How does a small helical protein get a grip on a surface where greasy side chains lie among charged ones and stretches of exposed backbone? It has to cover the nonpolar parts while compensating any polar group that it takes away from water. That was the problem posed by this site on 2-amino-4-hydroxy-6-hydroxymethyldihydropteridine pyrophosphokinase from Balneolaceae.

The target had this sequence: MDTVIIAAGSNLGDRHDYLKKAGKFLSELSEGIVKKSSIWESEPVGDAKYTFLNSAILIETTRKPDELLNLLKDFERKCGREKDPQRWGPRVLDLDIIGFGDLVIDRETLIIPHPEYHRRLFVLCPMMEIIPEWTDPRNQKGLREIVGKAPEIEIKKTDLRW

The starting design was a three-helix minibinder of 88 residues: MSEEEEKEYRREEIEFYFNIYREFVEEFNKLKDEEEKEEELKVILVLIEIILEMIKESGDEKYDEDYEALKRERNRMKDLLKEVKRRR

The two are predicted to dock like this:
């Protein structure tokens, strides 16, 4: 059984509601522990008009990484269809596998640990809340060192629950 | 879980992060390199935000003075971070 770190984010629609739905879904996937971060709010990135709401969760699973990825992607698509059932709408929810036990995977379809997490304070801050002693299996760097080197953004912990 | 057990669990969690925070402050005070100082201050500020919210959520008056002290430390650490960046 592996401990998995999953990051969740939303910047379109009812962002808090999408994260609450994700929290319930991800909690039900767990075969063991469930540990959720607070929701963090960060400045818009790129062409986004709205702030991001971001969080992270620890779950335990016996599933293989590809199986979990497919479940996450299916859930994301369902959330998009609920907002606009007539078409494949914009993504209102992003779910990313950040880490999967001690696995290092480098495939075109799946890279674990996630290739960009180390530059994303909106992922790292939630991770500091739930697994501050985590070590990246690819390079043996601790989460605290990674946070210190990440680019700064305007980010704030909220009192929102998911 | 009883109210006493939940209160004790919350206190243990808060103390865990306080210990990490104190360790980082001690390491920061030993640093001489400005780049290392900047990196350490960023982590300290994240820890402060986490601890402040945990105390707030607990409603535990044991931490009332710590809460106010940490808010003052947050401001001081933000000012230090600006100073360190200016010197780099």
């Amino acid at each position: 059984m592996d401990t998995v770190i999953i990051a969740a984010g939303s910047n379109l629609g009812d962002r808090h509601d999408y994260l609450k739905k994700a929290g319930k879904f991800l909690s039900e996937l767990s075969e063991g522990i469930v540990k959720k971060s607070s929701i963090w709010e960060s400045e818009p990135v790129g062409d986004a008009k709205y702030t991001f709401l971001n969080s992270a969760i620890l779950i335990e699973t016996t599933r293989k990484p590809d199986e979990l990825l497919n479940l996450l992607k299916d859930f994301e698509r369902k959330c998009g269809r609920e907002k606009d059932p007539q078409r494949w709408g914009p993504r209102v929810l992003d779910l990313d596998i950040i880490g999967f036990g001690d696995l290092v995977i480098d495939r075109e379809t799946l890279i674990i640990p996630h290739p960009e997490y180390h530059r994303r304070l909106f992922v790292l801050c939630p991770m500091m809340e739930i697994i501050p002693e985590w070590t990246d299996p690819r390079n043996q760097k601790g989460l605290r060192e990674i946070v210190g080197k990440a680019p700064e953004i305007e980010i704030k912990k909220t009192d929102l629950r998911w | 879980m009883s109210e006493e057990e939940e209160k004790e669990y919350r206190r243990e969690e808060i103390e865990f992060y306080f210990n990490i925070y104190r360790e980082f402050v001690e390491e920061f005070n030993k640093l001489k390199d400005e780049e290392e100082k900047e990196e350490e201050l960023k982590v300290i500020l994240v820890l402060i935000e986490i601890i402040l919210e945990m105390i707030k959520e607990s409603g535990d008056e044991k931490y009332d003075e710590d809460y106010e002290a940490l808010k003052r430390e947050r401001n001081r650490m933000k000012d230090l971070l600006k100073e360190v960046k200016r010197r780099r």

All the structures and outcomes here were computed, and none was tested by experiment. Each mutant was made from the best design so far, which we will call the current lead.

## Mutant 1: position 81

The first change was L to I at position 81, and the modelled interaction got weaker. In the binder's third helix, leucine had only grazed the target's E152, yet with isoleucine the binder could not be placed reliably. So faint a contact did not explain the loss, though isoleucine, which branches next to the backbone, may have suited the helix less well.

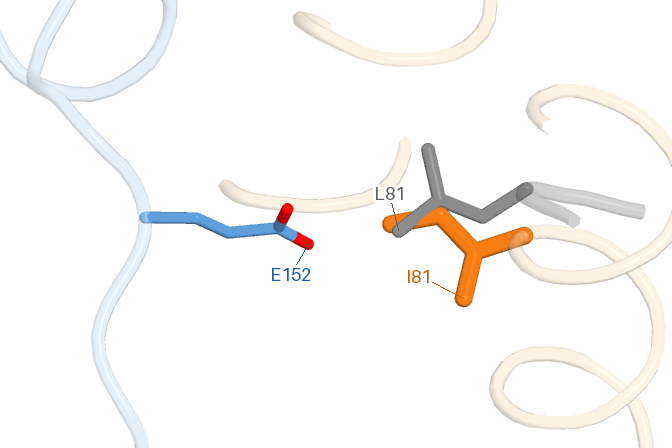
L to I at position 81, with the old side chain in gray, the new one in orange and the target's E152 in blue. These views use one predicted model apiece and draw its polar contacts as dashes; some don't hold up in repeat predictions, and the text doesn't count them.

## Mutant 2: position 47

L to Q at position 47 came out behind in the prediction. This leucine in the second helix had rested against the target's M128, and the mutant had no dependable binding arrangement. A polar amide was probably a poor partner for that greasy methionine.

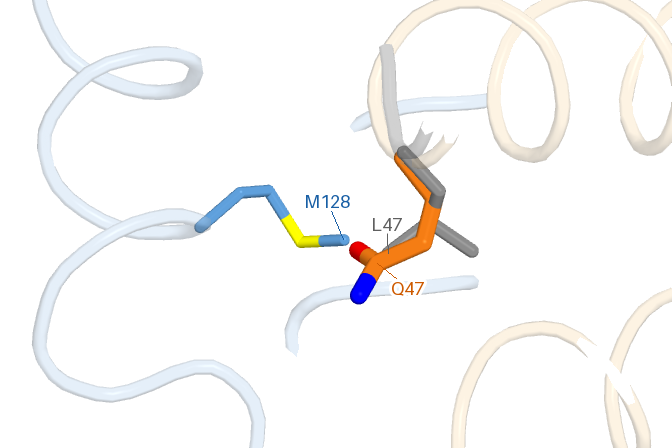
L to Q at position 47, beside the target's M128.

## Mutant 3: position 42

K to Q at position 42, in the second helix, was predicted to boost binding greatly. Lysine had lain against the target's G148 and E152 and hydrogen-bonded to the backbone of G148 and A150. Glutamine bonded to the backbone of V147 and A150 and leaned on the target's L121. Elsewhere, the binder's F16 gained contact with the target's E133, while its I50 lost a backbone hydrogen bond to the target's K157.

A neutral amide can both donate and accept hydrogen bonds and is cheaper to bury than a charge, which may explain the gain. This mutant became the current lead.

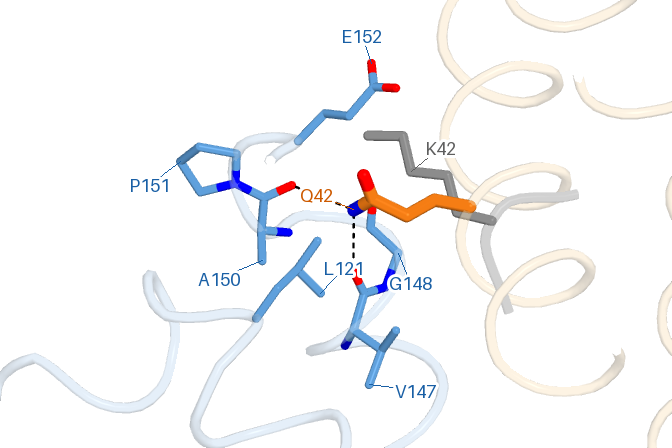
K to Q at position 42, with the target's L121, V147, G148, A150 and E152.

## Mutant 4: position 85

With K to H at position 85, predicted binding stayed about the same. In the third helix, lysine's salt bridge to the target's E152 gave way to a hydrogen bond from histidine. Either polar contact seemed to serve, and the current lead kept lysine.

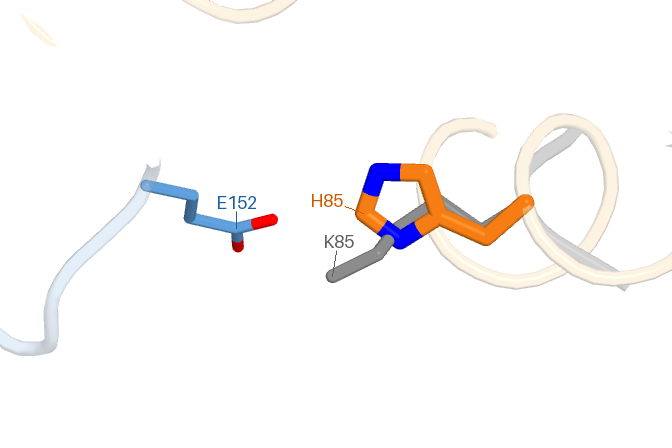
K to H at position 85, beside the target's E152.

## Mutant 5: position 17

Y to H at position 17, in the first helix, came out level in the prediction. Histidine preserved tyrosine's hydrogen bonds to the backbone of the target's M128 and E129 but lost its contact with P132. The binder's I20 picked up that proline, and its E13 and E23 formed salt bridges to the target's K35 and R144, respectively. These shifts brought no net advantage, so tyrosine stayed.

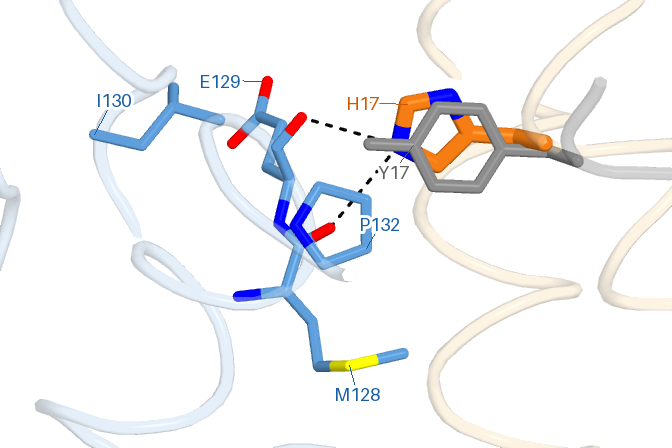
Y to H at position 17, with the target's M128, E129 and P132.

## Mutant 6: position 54

M to S at position 54 left the modelled interaction essentially unchanged. Methionine, in the second helix, had made no lasting contact, and serine only brushed the target's K157. Despite small shifts elsewhere, the position appeared peripheral, and the change was not kept.

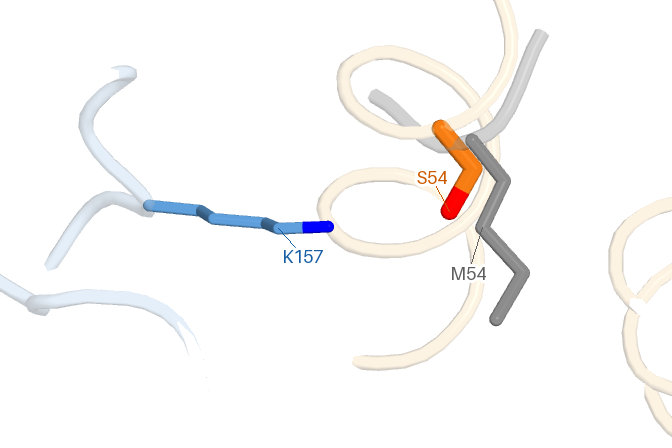
M to S at position 54, near the target's K157.

## Mutant 7: position 17

Y to F at position 17 was predicted to diminish binding sharply. Tyrosine had touched the target's P132 and bonded to the backbone of M128 and E129, whereas the mutant gave no trustworthy complex. Phenylalanine lacks only the hydroxyl. Since histidine had been tolerated, the likely requirement was a side chain able to make hydrogen bonds.

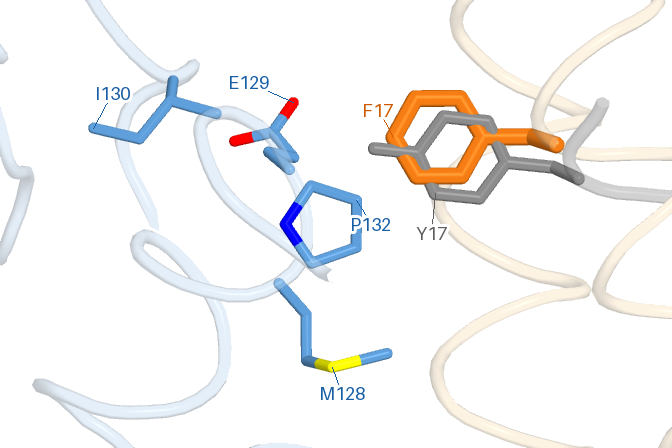
Y to F at position 17, with the target's M128, E129 and P132.

## Mutant 8: position 50

I to L at position 50 came out far behind in the prediction. From the second helix, isoleucine had nestled against the target's W40, M128 and E129, but with leucine the binder's placement became uncertain. These side chains are isomers, so the result suggested that shape mattered here as well as greasiness.

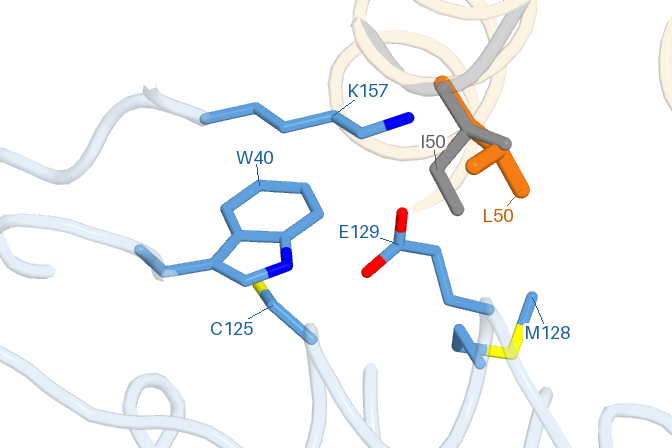
I to L at position 50, with the mutant laid onto the earlier design's pose beside the target's W40, M128 and E129.

## Mutant 9: position 20

With I to M at position 20, the modelled interaction got stronger. Both side chains reached from the first helix to the target's R144, so the contacts did not explain the gain. Flexible, unbranched methionine may simply have fitted the surface better. It joined Q42 in the current lead.

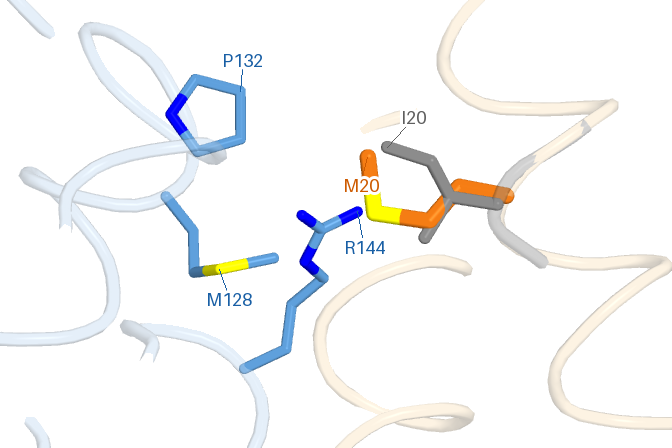
I to M at position 20, with the target's M128, P132 and R144.

## Mutant 10: position 39

E to K at position 39 made the modelled interaction much weaker. Glutamate, in the second helix, had sat against the target's G148 and formed a salt bridge with K149. The mutant docked differently, with its new lysine against the target's E67. Turning attraction to K149 into repulsion plausibly disfavored the original arrangement.

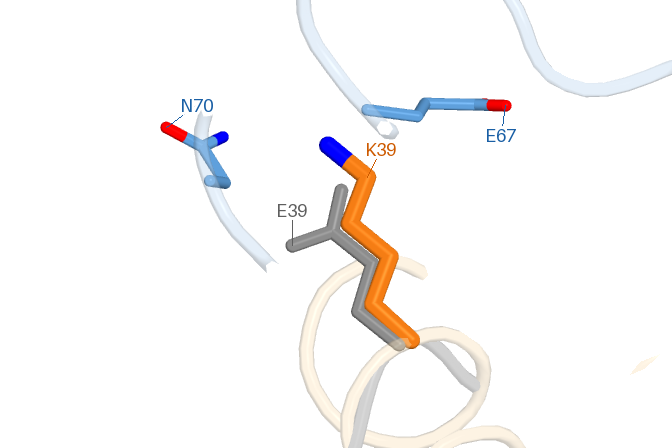
E to K at position 39, with the old binder laid onto the new pose near the target's E67 and N70.

## Mutant 11: positions 20, 39 and 42

This mutant combined M to L at position 20, E to K at position 39 and Q to K at position 42, and it fell far behind in the prediction. Leucine met the target's P132 where methionine had met R144. The binder's K39 put a positive charge beside the target's K149, and its K42 touched the target's G148 and E152 without glutamine's hydrogen bonds to the backbone.

New contacts elsewhere did not compensate. Each lysine had fared badly in an earlier comparison, making both plausible culprits, but their shares could not be separated.

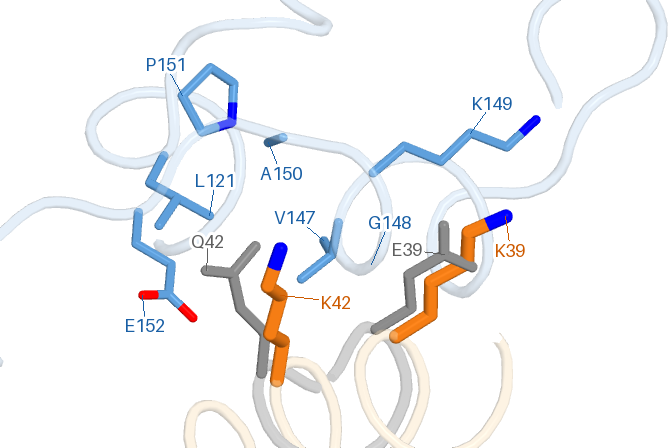
Q to K at position 42 and E to K at position 39, with the target's L121, G148, K149 and E152.

## Mutant 12: position 81

L to F at position 81 came out ahead in the prediction. Where leucine had scarcely reached the target's E152, phenylalanine lay against it. The larger ring probably filled space that neither leucine nor isoleucine could, and it was carried forward.

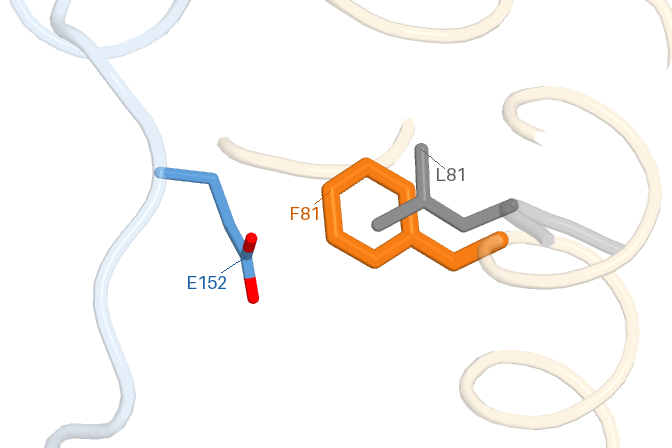
L to F at position 81, beside the target's E152.

## Mutant 13: positions 20, 24 and 42

Together, M to E at position 20, F to V at position 24 and Q to R at position 42 were predicted to diminish binding. Glutamate made a salt bridge to the target's R144 but gave up the contact that methionine by then had with P132. Valine, in the first helix, touched R144 as phenylalanine had. Arginine still reached the target's L121 but bonded to the backbone of G148 in place of V147 and A150.

The new charge pairing may not have repaid the lost fit, though no single change could be blamed.

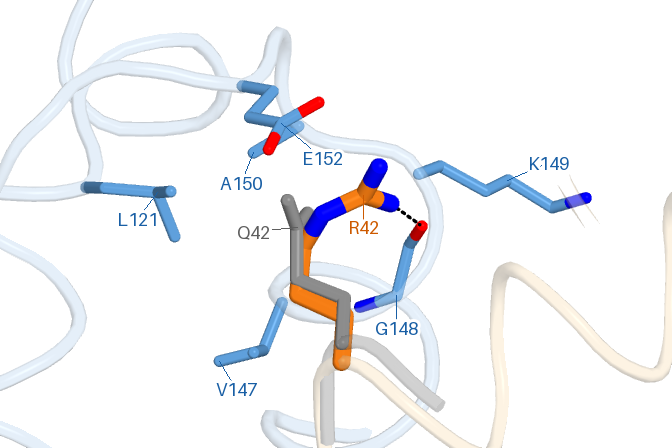
Q to R at position 42, with the target's L121, V147, G148 and A150.

## Mutant 14: position 43

After V to N at position 43, the modelled interaction got weaker. Valine, in the second helix, had met the target's V147. Asparagine kept that contact, touched the target's R144 and hydrogen-bonded to its backbone, while the binder's M20 lost hold of that arginine. Stripping water from an amide beside a nonpolar residue may have cost more than the new bond returned.

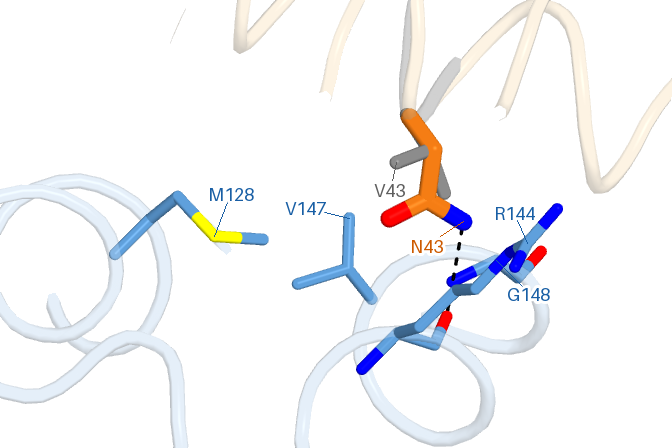
V to N at position 43, with the target's M128, R144 and V147.

## Mutant 15: positions 16, 20 and 49

F to W at position 16, M to A at position 20 and E to K at position 49 jointly came out far behind in the prediction. The binder's F16 had covered the target's P132 and E133, its M20 had met P132 and R144, and its E49 had leaned on the target's W40.

The mutant settled elsewhere on the target, with tryptophan against K21 and C79, alanine just brushing C79, and lysine paired with E28. The original fit was presumably disrupted, but which change did it was unclear.

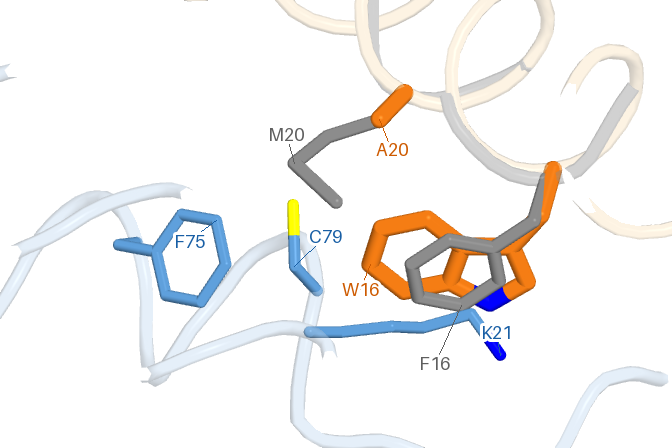
F to W at position 16 and M to A at position 20, with the old binder laid onto the new pose near the target's K21, F75 and C79.

## Mutant 16: position 17

Y to H at position 17, now made in a binder carrying M20 and F81, was predicted to boost binding. Histidine again kept the hydrogen bonds to the backbone of the target's M128 and E129 and let go of P132. The binder's E13 paired with the target's K35, and its E27 and E40 engaged the target's R144. Meanwhile its M20, Q42 and E49 lost contact with the target's R144, L121 and W40, respectively.

A change that had been neutral earlier thus entered the current lead, suggesting that its value depended on the surrounding sequence.

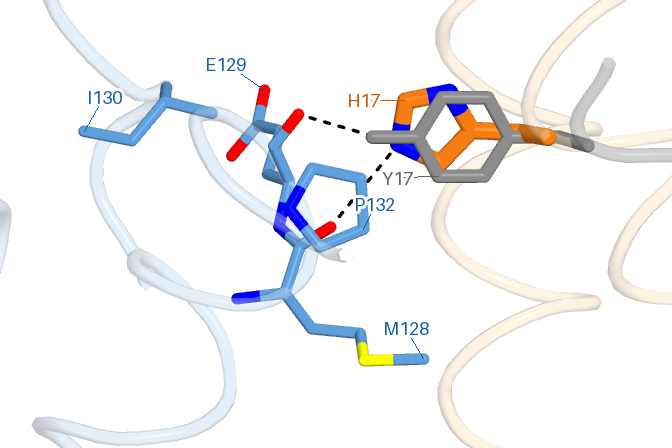
Y to H at position 17, with the target's M128, E129, I130 and P132.

## Mutant 17: positions 24, 50 and 57

With F to W at position 24, I to T at position 50 and E to D at position 57, the modelled interaction got much weaker. On the target, phenylalanine had touched R144, isoleucine had covered W40, M128 and E129, and glutamate had skimmed S38 and K157. No convincing complex emerged for the mutant. Polar threonine was a reasonable suspect, given the earlier sensitivity of position 50, but it was not tested alone.

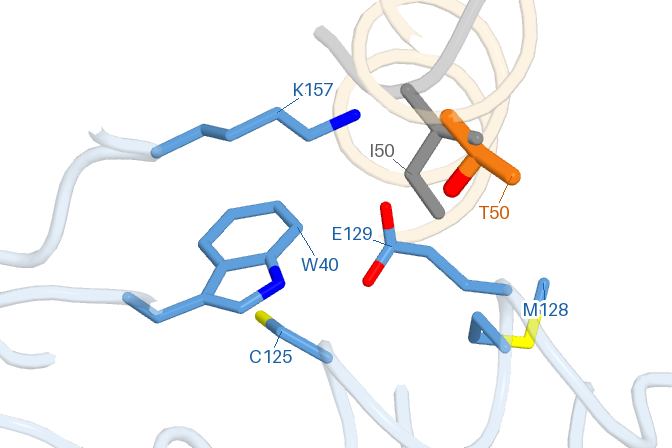
I to T at position 50, with the target's W40, M128 and E129.

## Mutant 18: positions 24, 53 and 57

F to V at position 24, E to D at position 53 and E to R at position 57 together came out ahead in the prediction. Valine maintained contact with the target's R144. Aspartate added a salt bridge to the target's K157, which glutamate had merely rested against, and arginine gained a hydrogen bond to the target's S38. The binder's Y9 also bonded to the target's K35, and its H17 reached the target's P132.

There were likely costs, since the binder's D53 sat near the target's acidic E129 and D159, and its R57 near the target's basic K157 and R161. The gains apparently outweighed them. All three changes were kept, with the credit belonging to the set.

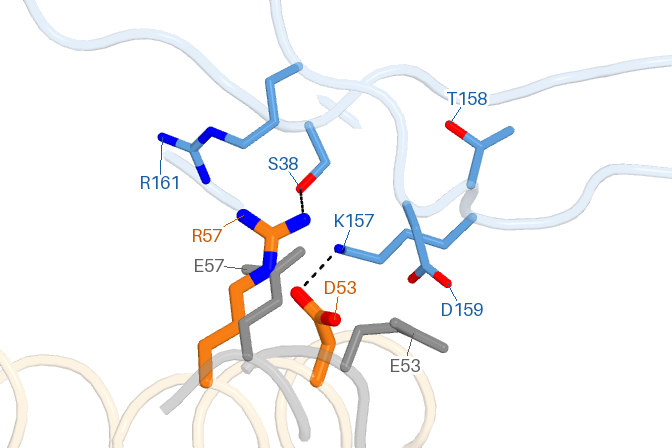
E to R at position 57 and E to D at position 53, with the target's S38, K157, D159 and R161.

## What the predictions favored

That last mutant was the best design overall, far ahead of the start in the prediction. It carried H17, M20, V24, Q42, D53, R57 and F81.

Its sequence was: MSEEEEKEYRREEIEFHFNMYREVVEEFNKLKDEEEKEEELQVILVLIEIILDMIKRSGDEKYDEDYEALKRERNRMKDLFKEVKRRR

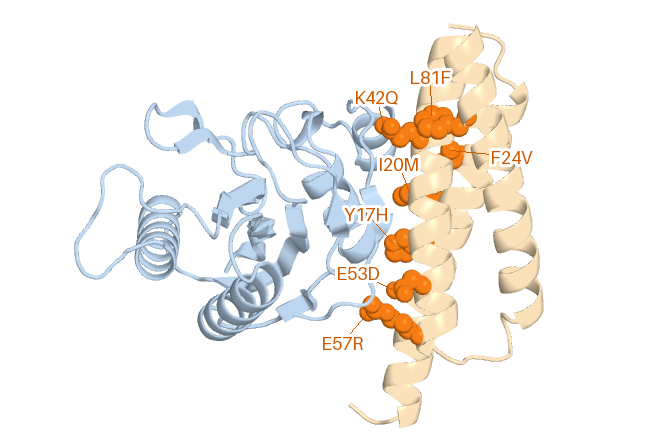
The whole final complex, with the target in pale blue, the binder in pale orange and the side chains that differ from the start as orange spheres.

The predictions favored a nonpolar center on the binder's second helix, where V43, V46, L47 and I50 covered the target's V147, C125, M128 and W40. Beside it, they favored side chains that hydrogen-bonded to the target's backbone: glutamine at position 42, and histidine or tyrosine at position 17, with histidine ahead in the later design. Flexible methionine at position 20 and aromatic phenylalanine at position 81 each added to predicted binding.

Around the rim, the binder's acidic E13, E27, E39, E40 and D53 faced the target's basic K35, R144, K149 and K157, although only position 39 was probed alone. The changes to avoid, on this computed evidence, were polar amides at positions 43 and 47, a differently branched side chain at 50 or isoleucine at 81, loss of hydrogen bonding at 17, and lysine at 39 or 42.